Fitting a helical minibinder to anhydro-N-acetylmuramic acid kinase

This site on anhydro-N-acetylmuramic acid kinase from Actinomycetes poses a mixed chemical problem. Phenylalanine, leucine and proline side chains lie among charged residues and exposed backbone groups, so a binder must cover nonpolar surface without leaving polar atoms buried and unpaired. The structures and binding effects described here may be plausible, but all are computed and none is measured.

The target sequence is: MTEHEADAETVSTPRLSLRRPVHDDVGAMLAVHRDPRTCAHNPSDRLRTEAEAERLFHRWDDQWERFGIGYLVLREHDSATVLGFCGVKSLLLKDRAVLNLFYRLAPSVWGRGLASEAARAVVIWARLRVPGPPIIARVRPANTASQHVARRAGLRRAAHLDGPGPDGLDWLYATDWPD

The starting binder, of 77 residues, is: SDEEEKVVIKLTKKLIKSIAKTIKKFKGSEEDEIDRKLLIQMVKMIQFRLKNFPQTEEVKEYMKLLEKLLSKLENMQ

This is the structural model for those sequences.
Amino acid sequence: MTEHEADAETVSTPRLSLRRPVHDDVGAMLAVHRDPRTCAHNPSDRLRTEAEAERLFHRWDDQWERFGIGYLVLREHDSATVLGFCGVKSLLLKDRAVLNLFYRLAPSVWGRGLASEAARAVVIWARLRVPGPPIIARVRPANTASQHVARRAGLRRAAHLDGPGPDGLDWLYATDWPD
Amino acid sequence: SDEEEKVVIKLTKKLIKSIAKTIKKFKGSEEDEIDRKLLIQMVKMIQFRLKNFPQTEEVKEYMKLLEKLLSKLENMQ
């Protein structure tokens, strides 16, 4: 096994190179999150200013610093163009430590299976880095594309864990959940 | 598998360093309390996983370090 495959801060897929965000990514974070299409199902996630993107970057970076895992920047191989983001965040759900799967890609690359490819690779990577916690995804009921991504990443519907989110009811998908 | 075990052990070393650094930065805020609870569960899960590995000198060392971190986290209340 190569060092790259086991690297704590990078992930490689057939078409994608994923890496830990750096401050220079703030512009790309703003560009992706200000587009109303990317946040159509989660309008509370929309960013409007560089200052807001700066604060989001610091929250993402703090997650990495505190827990040793976080969100990654997606690019195609040999490209500097940021296509979006995918990763996990540590949190408590019903007093249980979980890893929350997140994926958001620029609309220009939708329909190519890239979100599913990234999410599946991230799930595998996260299990190796932080063994034990279930991996979850919270998806709005109307967001069928995001639900498809969660299923392709290996998560299953866990309706008993559904609950309110910032933009309304979230349906929950999870790896194996005890109970 | 042997390959999965090797990867887990290597990543555990990096995670121990990250957790130790995080504990040193705690200032007792409410956010730190949430993170403390998360880290306690994460450390316990890693310990559980490592107990099922061959108990080499390296694994034994990491188990001792994790127990020290867990003690610090649990005593910070």
């Amino acid at each position: 096994m190569t060092e790259h495959e086991a690297d704590a801060e990078t992930v490689s897929t057939p078409r994608l190179s994923l890496r830990r965000p750096v401050h220079d990514d703030v512009g790309a974070m703003l560009a992706v999150h200000r587009d109303p299409r990317t946040c159509a199902h989660n309008p509370s996630d929309r960013l409007r200013t560089e200052a807001e993107a700066e604060r989001l970057f610091h929250r993402w970076d703090d997650q990495w610093e505190r827990f040793g895992i976080g969100y990654l920047v997606l690019r195609e191989h040999d490209s500097a163009t940021v296509l979006g983001f995918c990763g996990v965040k540590s949190l408590l759900l019903k007093d249980r430590a979980v890893l929350n799967l997140f994926y958001r890609l620029a609309p220009s690359v939708w329909g190519r299976g890239l979100a599913s490819e990234a999410a599946r690779a991230v799930v595998i990577w996260a299990r190796l880095r932080v063994p034990g916690p279930p991996i979850i995804a919270r998806v709005r009921p109307a967001n069928t594309a995001s639900q498809h991504v969660a299923r392709r990443a290996g998560l299953r519907r866990a309706a008993h864990l559904d609950g309110p989110g910032p933009d309304g009811l979230d349906w929950l998908y999870a790896t194996d959940w005890p109970d | 598998s042997d390959e999965e075990e090797k990867v887990v052990i290597k990543l555990t070393k990096k995670l121990i360093k990250s957790i130790a650094k995080t504990i040193k930065k705690f200032k007792g805020s409410e956010e730190d309390e949430i993170d403390r609870k998360l880290l306690i569960q994460m450390v316990k899960m890693i310990q559980f996983r490592l107990k099922n590995f061959p108990q080499t000198e390296e694994v034994k060392e990491y188990m001792k370090l994790l127990e020290k971190l867990l003690s610090k986290l649990e005593n910070m209340q």

The binder's first helix meets the target around E65 and L128, while its second runs past target R66, F67, the strand residues S90 to A97 and the loop from V130 to P133. Each round alters the working design, meaning the best binder so far, and is judged against it.

Round 1 makes Q41P, replacing a second-helix glutamine that hydrogen-bonds to the backbone of target D95 and A97 and rests against R96 and A97. By the model, the variant is less likely to bind. It has no reliable pose; proline cannot reproduce those bonds and probably disturbs the helix.

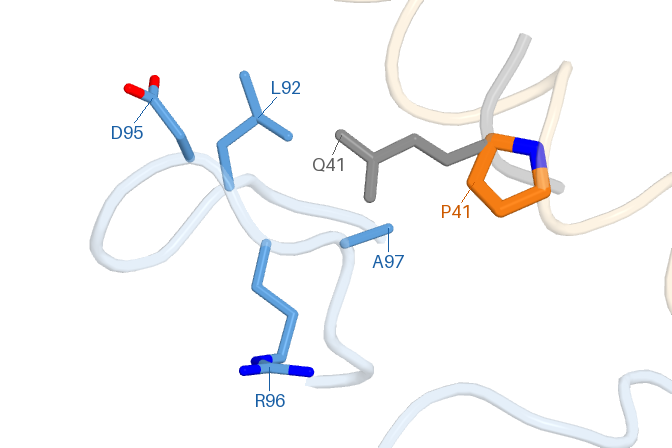
Q41P beside target D95, R96 and A97, with the old side chain gray, the new one orange and target residues blue. Dashes in these pictures mark polar contacts in a single prediction; the text follows the consensus of the predictions, so the two can differ.

In round 2, L38P replaces a second-helix leucine lying against target F67, S90, L91, L92 and A97. Predicted binding becomes less likely, and no clear placement emerges. Lost packing and helix distortion could both contribute.

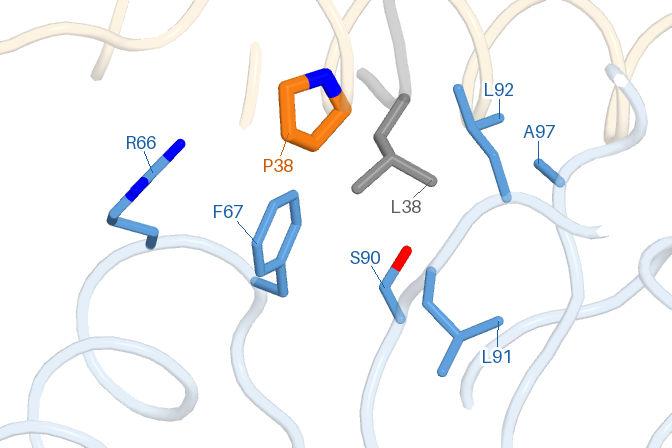
L38P among target F67, S90, L91, L92 and A97.

Round 3 tries S18W+F26W+Q41F+R49W. Besides Q41, this replaces S18, bonded to the backbone of target E65 and G68; loop residue F26, grazing target R66; and R49, touching target P131. The model finds binding less likely and cannot settle on a pose. The large rings may crowd the interface, though none can be blamed individually.

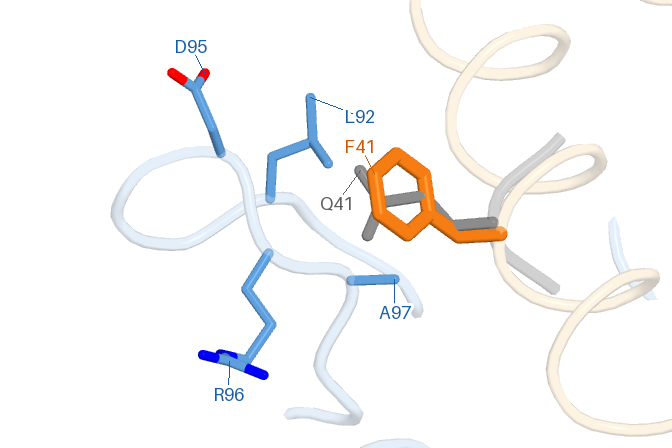
Q41F near target D95, R96 and A97, with the variant laid onto the earlier pose.

Round 4 makes L38I, at the leucine between target F67 and the strands. The result is more likely to bind, by the model, and becomes the working design. I38 keeps the old partners except target A97, binder I34 gains target L92, and binder K25 loses its salt bridge to target E65. Isoleucine's branching may suit this surface, although the contacts do not clearly explain the gain.

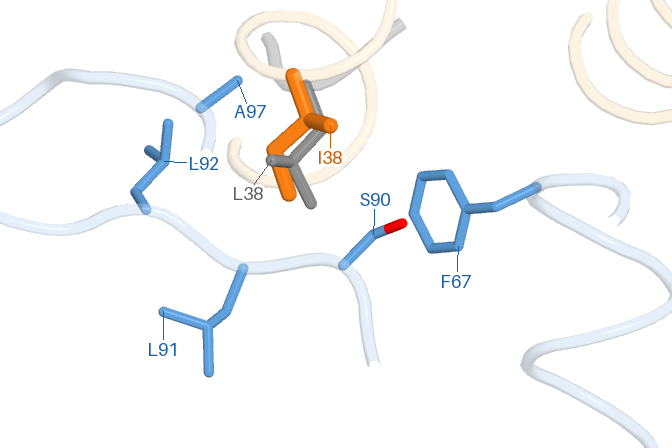
L38I against target F67, S90, L91 and L92.

In round 5, M45Y changes a second-helix methionine resting on target G132 and P133. The computed likelihood of binding rises, and the substitution is kept. Tyrosine touches the same residues, while binder M42 picks up contact with target F67, so the benefit may lie partly in how its neighbours sit.

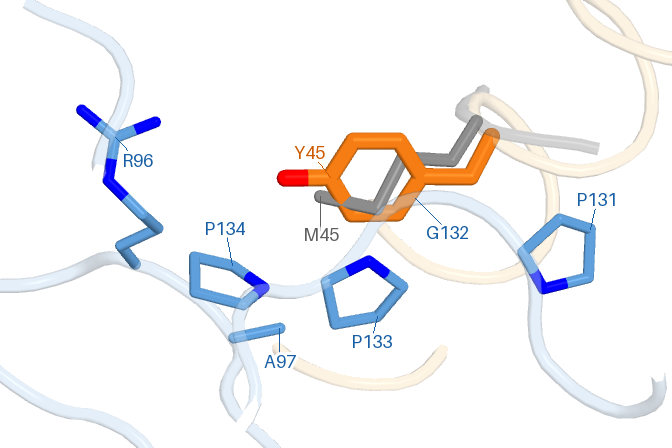
M45Y beside target P131, G132 and P133.

Round 6 tests S18Y in the first helix, where serine now only skims target W64 to G68. Binding is far less likely by the model, with no dependable pose. There is probably too little room for a ring so near the target backbone.

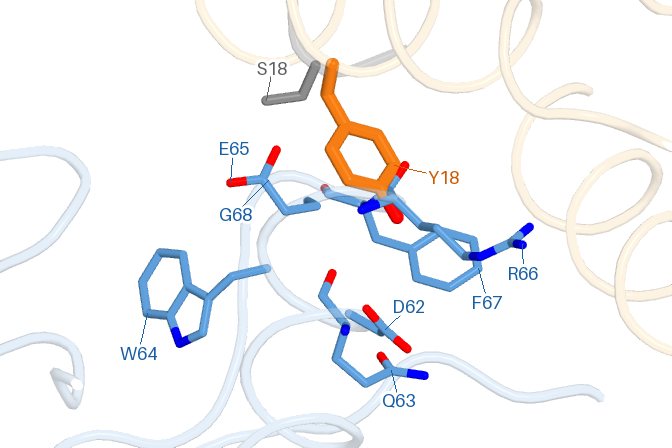
S18Y near target W64 to G68, with the variant laid onto the earlier pose.

Round 7 introduces Q41M, at the glutamine bonded to target D95 and A97. The model rates this variant far less likely to bind and gives it no firm placement. Methionine has similar reach but lacks the amide, which suggests that the hydrogen bonds matter.

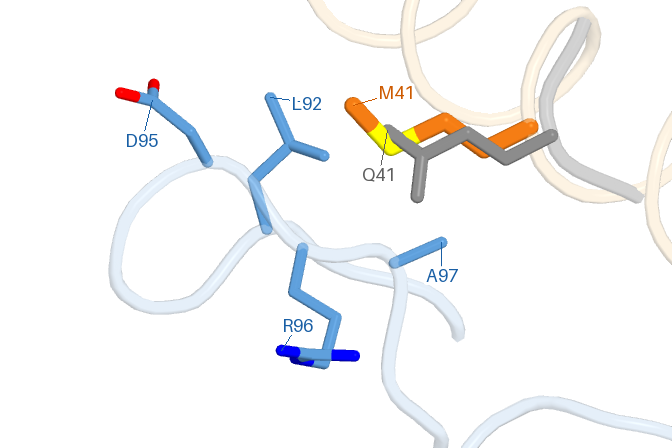
Q41M beside target D95, R96 and A97.

Round 8 combines T22W+D35L+Q41I+Y45S. Beforehand, T22 bonds to the backbone of target R66, D35 pairs with that arginine's charge, Q41 holds target D95 and A97, and Y45 covers target G132 and P133. Predicted binding is about as likely as before, and the working design stays. The binder shifts: W22 has no stable partner, L35 and S45 make only glancing contact, and I41 moves onto target G132 and P133. New packing by binder I34 and M42 may offset the lost polar bonds.

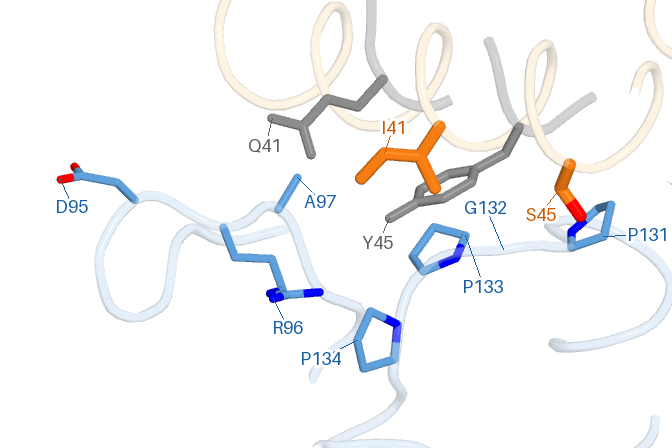
Q41I+Y45S near target D95 to A97 and P131 to P134.

Round 9 makes F26W, at a loop residue with no lasting target contact at this stage. The variant is less likely to bind, by the model. Tryptophan finds no partner either, but the pose moves and binder T22 loses target R66. That loss may outweigh new contacts from binder V7 and K37 to target R129 and D95, respectively.

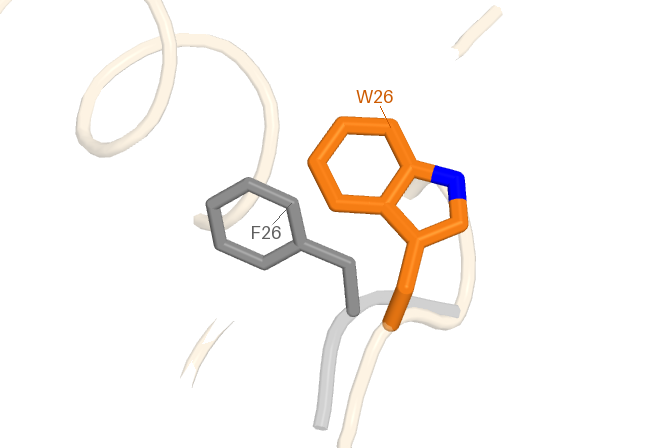
F26W, with the old binder laid onto the new pose and no target residue close enough to draw.

In round 10, Q41L replaces the amide facing the backbone of target D95 and A97. Modelled binding becomes far less likely, and the pose is uncertain. This arrangement seems to need the glutamine's bonds; their loss is tolerated only in round 8, amid other substitutions and a shifted pose.

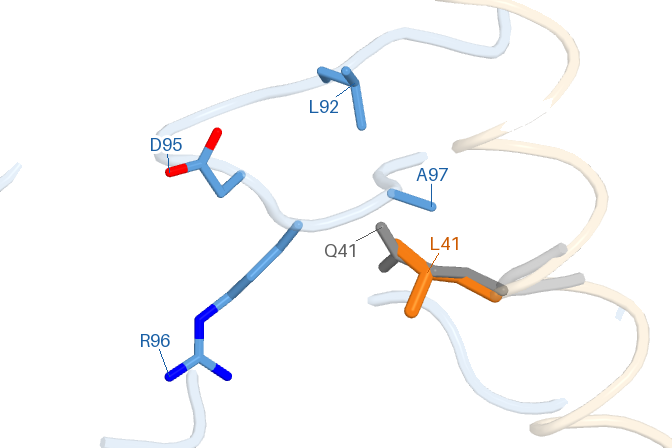
Q41L beside target D95, R96 and A97.

Round 11 tries M42F, at a second-helix methionine touching target F67. By the model this design is far more likely to bind, and it is carried forward. F42 reaches target F67, A97, V130 and P133, apparently filling a nonpolar hollow between them. Binder L11 also gains a backbone hydrogen bond to target R129, while binder L15 and I46 meet target V130 and P131, respectively.

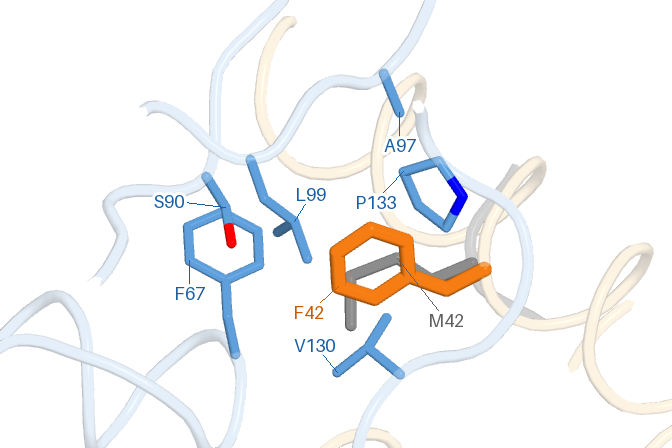
M42F among target F67, A97, V130 and P133.

Round 12 makes Y45I, where tyrosine lies along target P131, G132 and P133. The predicted chance of binding falls sharply. Isoleucine retains only the latter two, the new contacts of binder L11 and L15 disappear, and binder R49 loses a bond to the backbone of target R127. A side chain branched close to the helix may unsettle the fit against this loop.

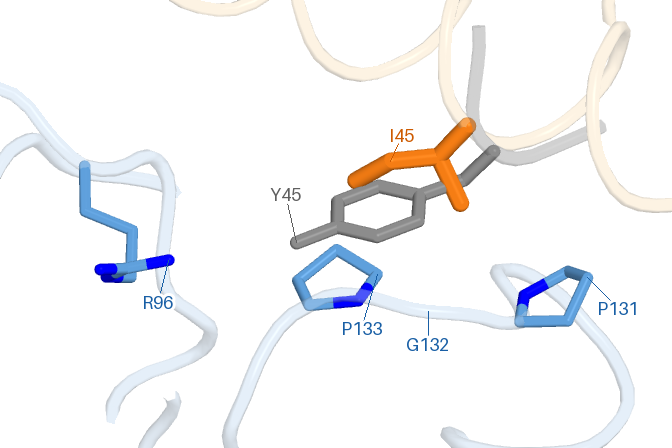
Y45I against target P131, G132 and P133.

Round 13 applies E4L+V8I+S18T+I46M. E4 has no consistent partner, V8 brushes target L128, S18 brushes target E65, G68 and R129, and I46 rests on target P131. The model judges the combination more likely to bind, so all four enter the working design. L4 grazes target L128 and I8 packs against it, T18 meets target F67 and G68, and M46 keeps target P131. Closer first-helix packing may explain the gain, but no single substitution can be credited.

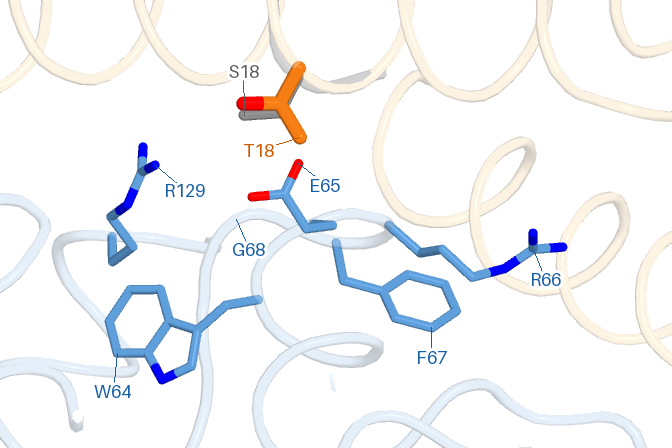
S18T near target E65, F67 and G68.

In round 14, I38Q replaces the isoleucine contacting target F67, S90, L91, L92 and A97. Binding is less likely, by the model, even though glutamine hydrogen-bonds to target S90 and the L91 backbone. Those bonds may not repay the cost of stripping water from an amide in a largely nonpolar patch.

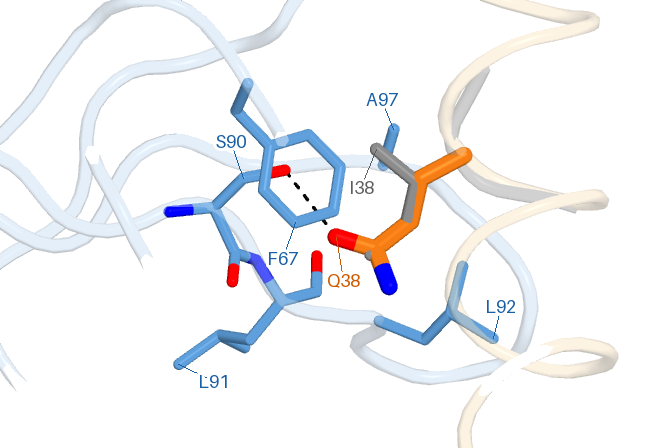
I38Q among target F67, S90, L91 and L92.

Round 15 tests K14R+L15Q+E31D+K37A. K14 lightly touches target A8 and R129, L15 lies on target R129, E31 skims target R66, and K37 rests on target L92. The prediction makes binding far less likely. The binder sits differently, with R14 on target P131, Q15 bonded to the target L128 backbone, D31 paired with target R120 and R152, and A37 free. Lost packing at binder positions 15 and 37 may contribute, but the effects cannot be separated.

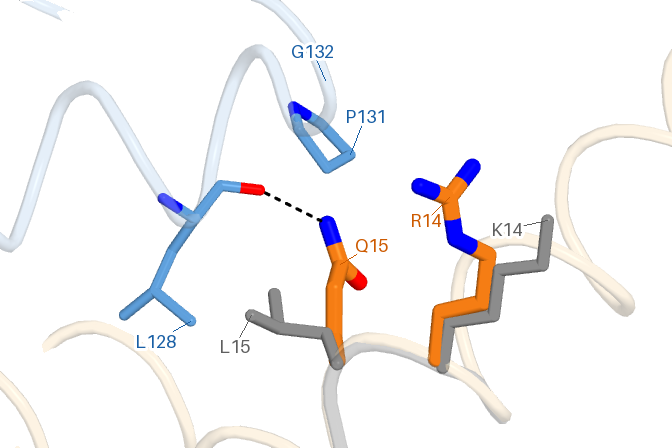
K14R+L15Q near target L128, P131 and G132, with the old binder laid onto the new pose.

Round 16 makes Y45G, removing the ring that covers target P131 to P133. The modelled likelihood of binding is essentially unchanged, and tyrosine stays. Glycine scarcely reaches target P131, but binder F42 trades target A97 for L99 and binder R49 bonds to the target R127 backbone. These adjustments may compensate, so the ring appears dispensable in this design.

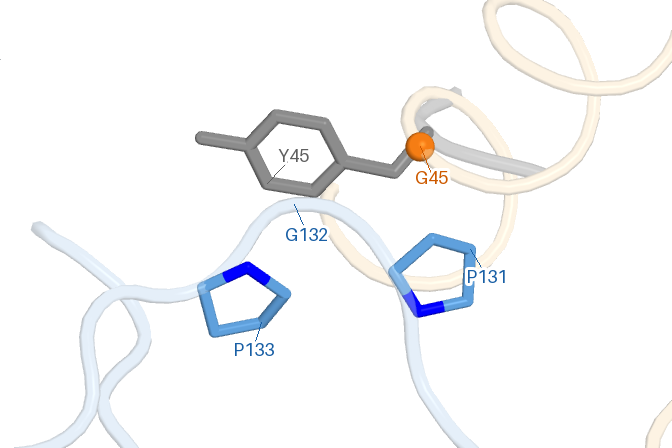
Y45G beside target P131, G132 and P133.

Round 17 tries K10Y, at a first-helix lysine just brushing target E5 and A6. The variant is about equally likely to bind, by the model, and is not adopted. Tyrosine finds no steady partner, suggesting a peripheral position, although binder L11 loses its contacts with target A6 and R129.

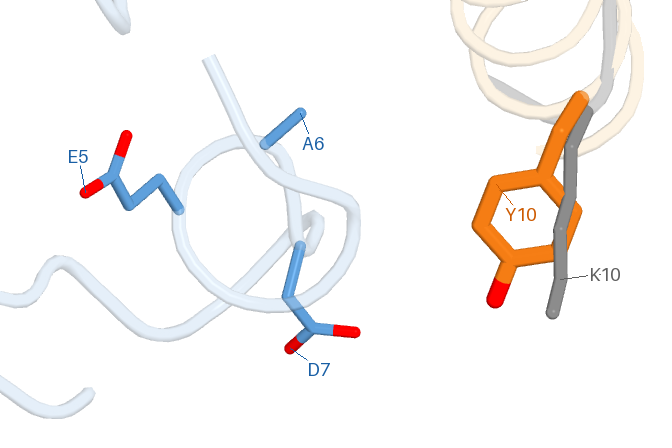
K10Y near target E5, A6 and D7.

The best design is that of round 13, carrying E4L+V8I+S18T+L38I+M42F+M45Y+I46M. By the model, it has a confident interface and is far more likely to bind than the start.

Its sequence is: SDELEKVIIKLTKKLIKTIAKTIKKFKGSEEDEIDRKILIQFVKYMQFRLKNFPQTEEVKEYMKLLEKLLSKLENMQ

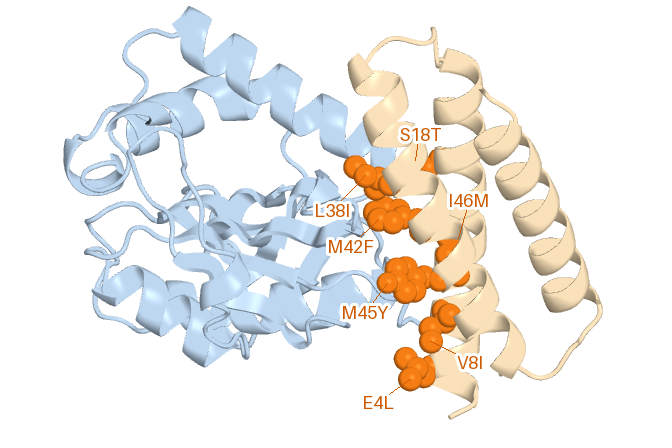
The whole final complex, with the target pale blue, the binder pale orange and side chains that differ from the start as orange spheres.

For this target, the predictions favor an interface carried by the binder's second helix: isoleucine at 38 between target F67 and the strands, phenylalanine at 42 bridging target F67 and the V130 to P133 loop, and glutamine at 41 bonding to the backbone of target D95 and A97. Binder position 45 does better with tyrosine than methionine, yet tolerates glycine. Around this core, the best design places aspartates 32 and 35 by target R66, nonpolar first-helix residues on target L128 and R129, and a small residue at 18, though their separate contributions are less certain. The predictions disfavor proline at 38 or 41, glutamine at 38, a lone nonpolar replacement at 41, a large ring at 18, tryptophan at 26 and isoleucine at 45.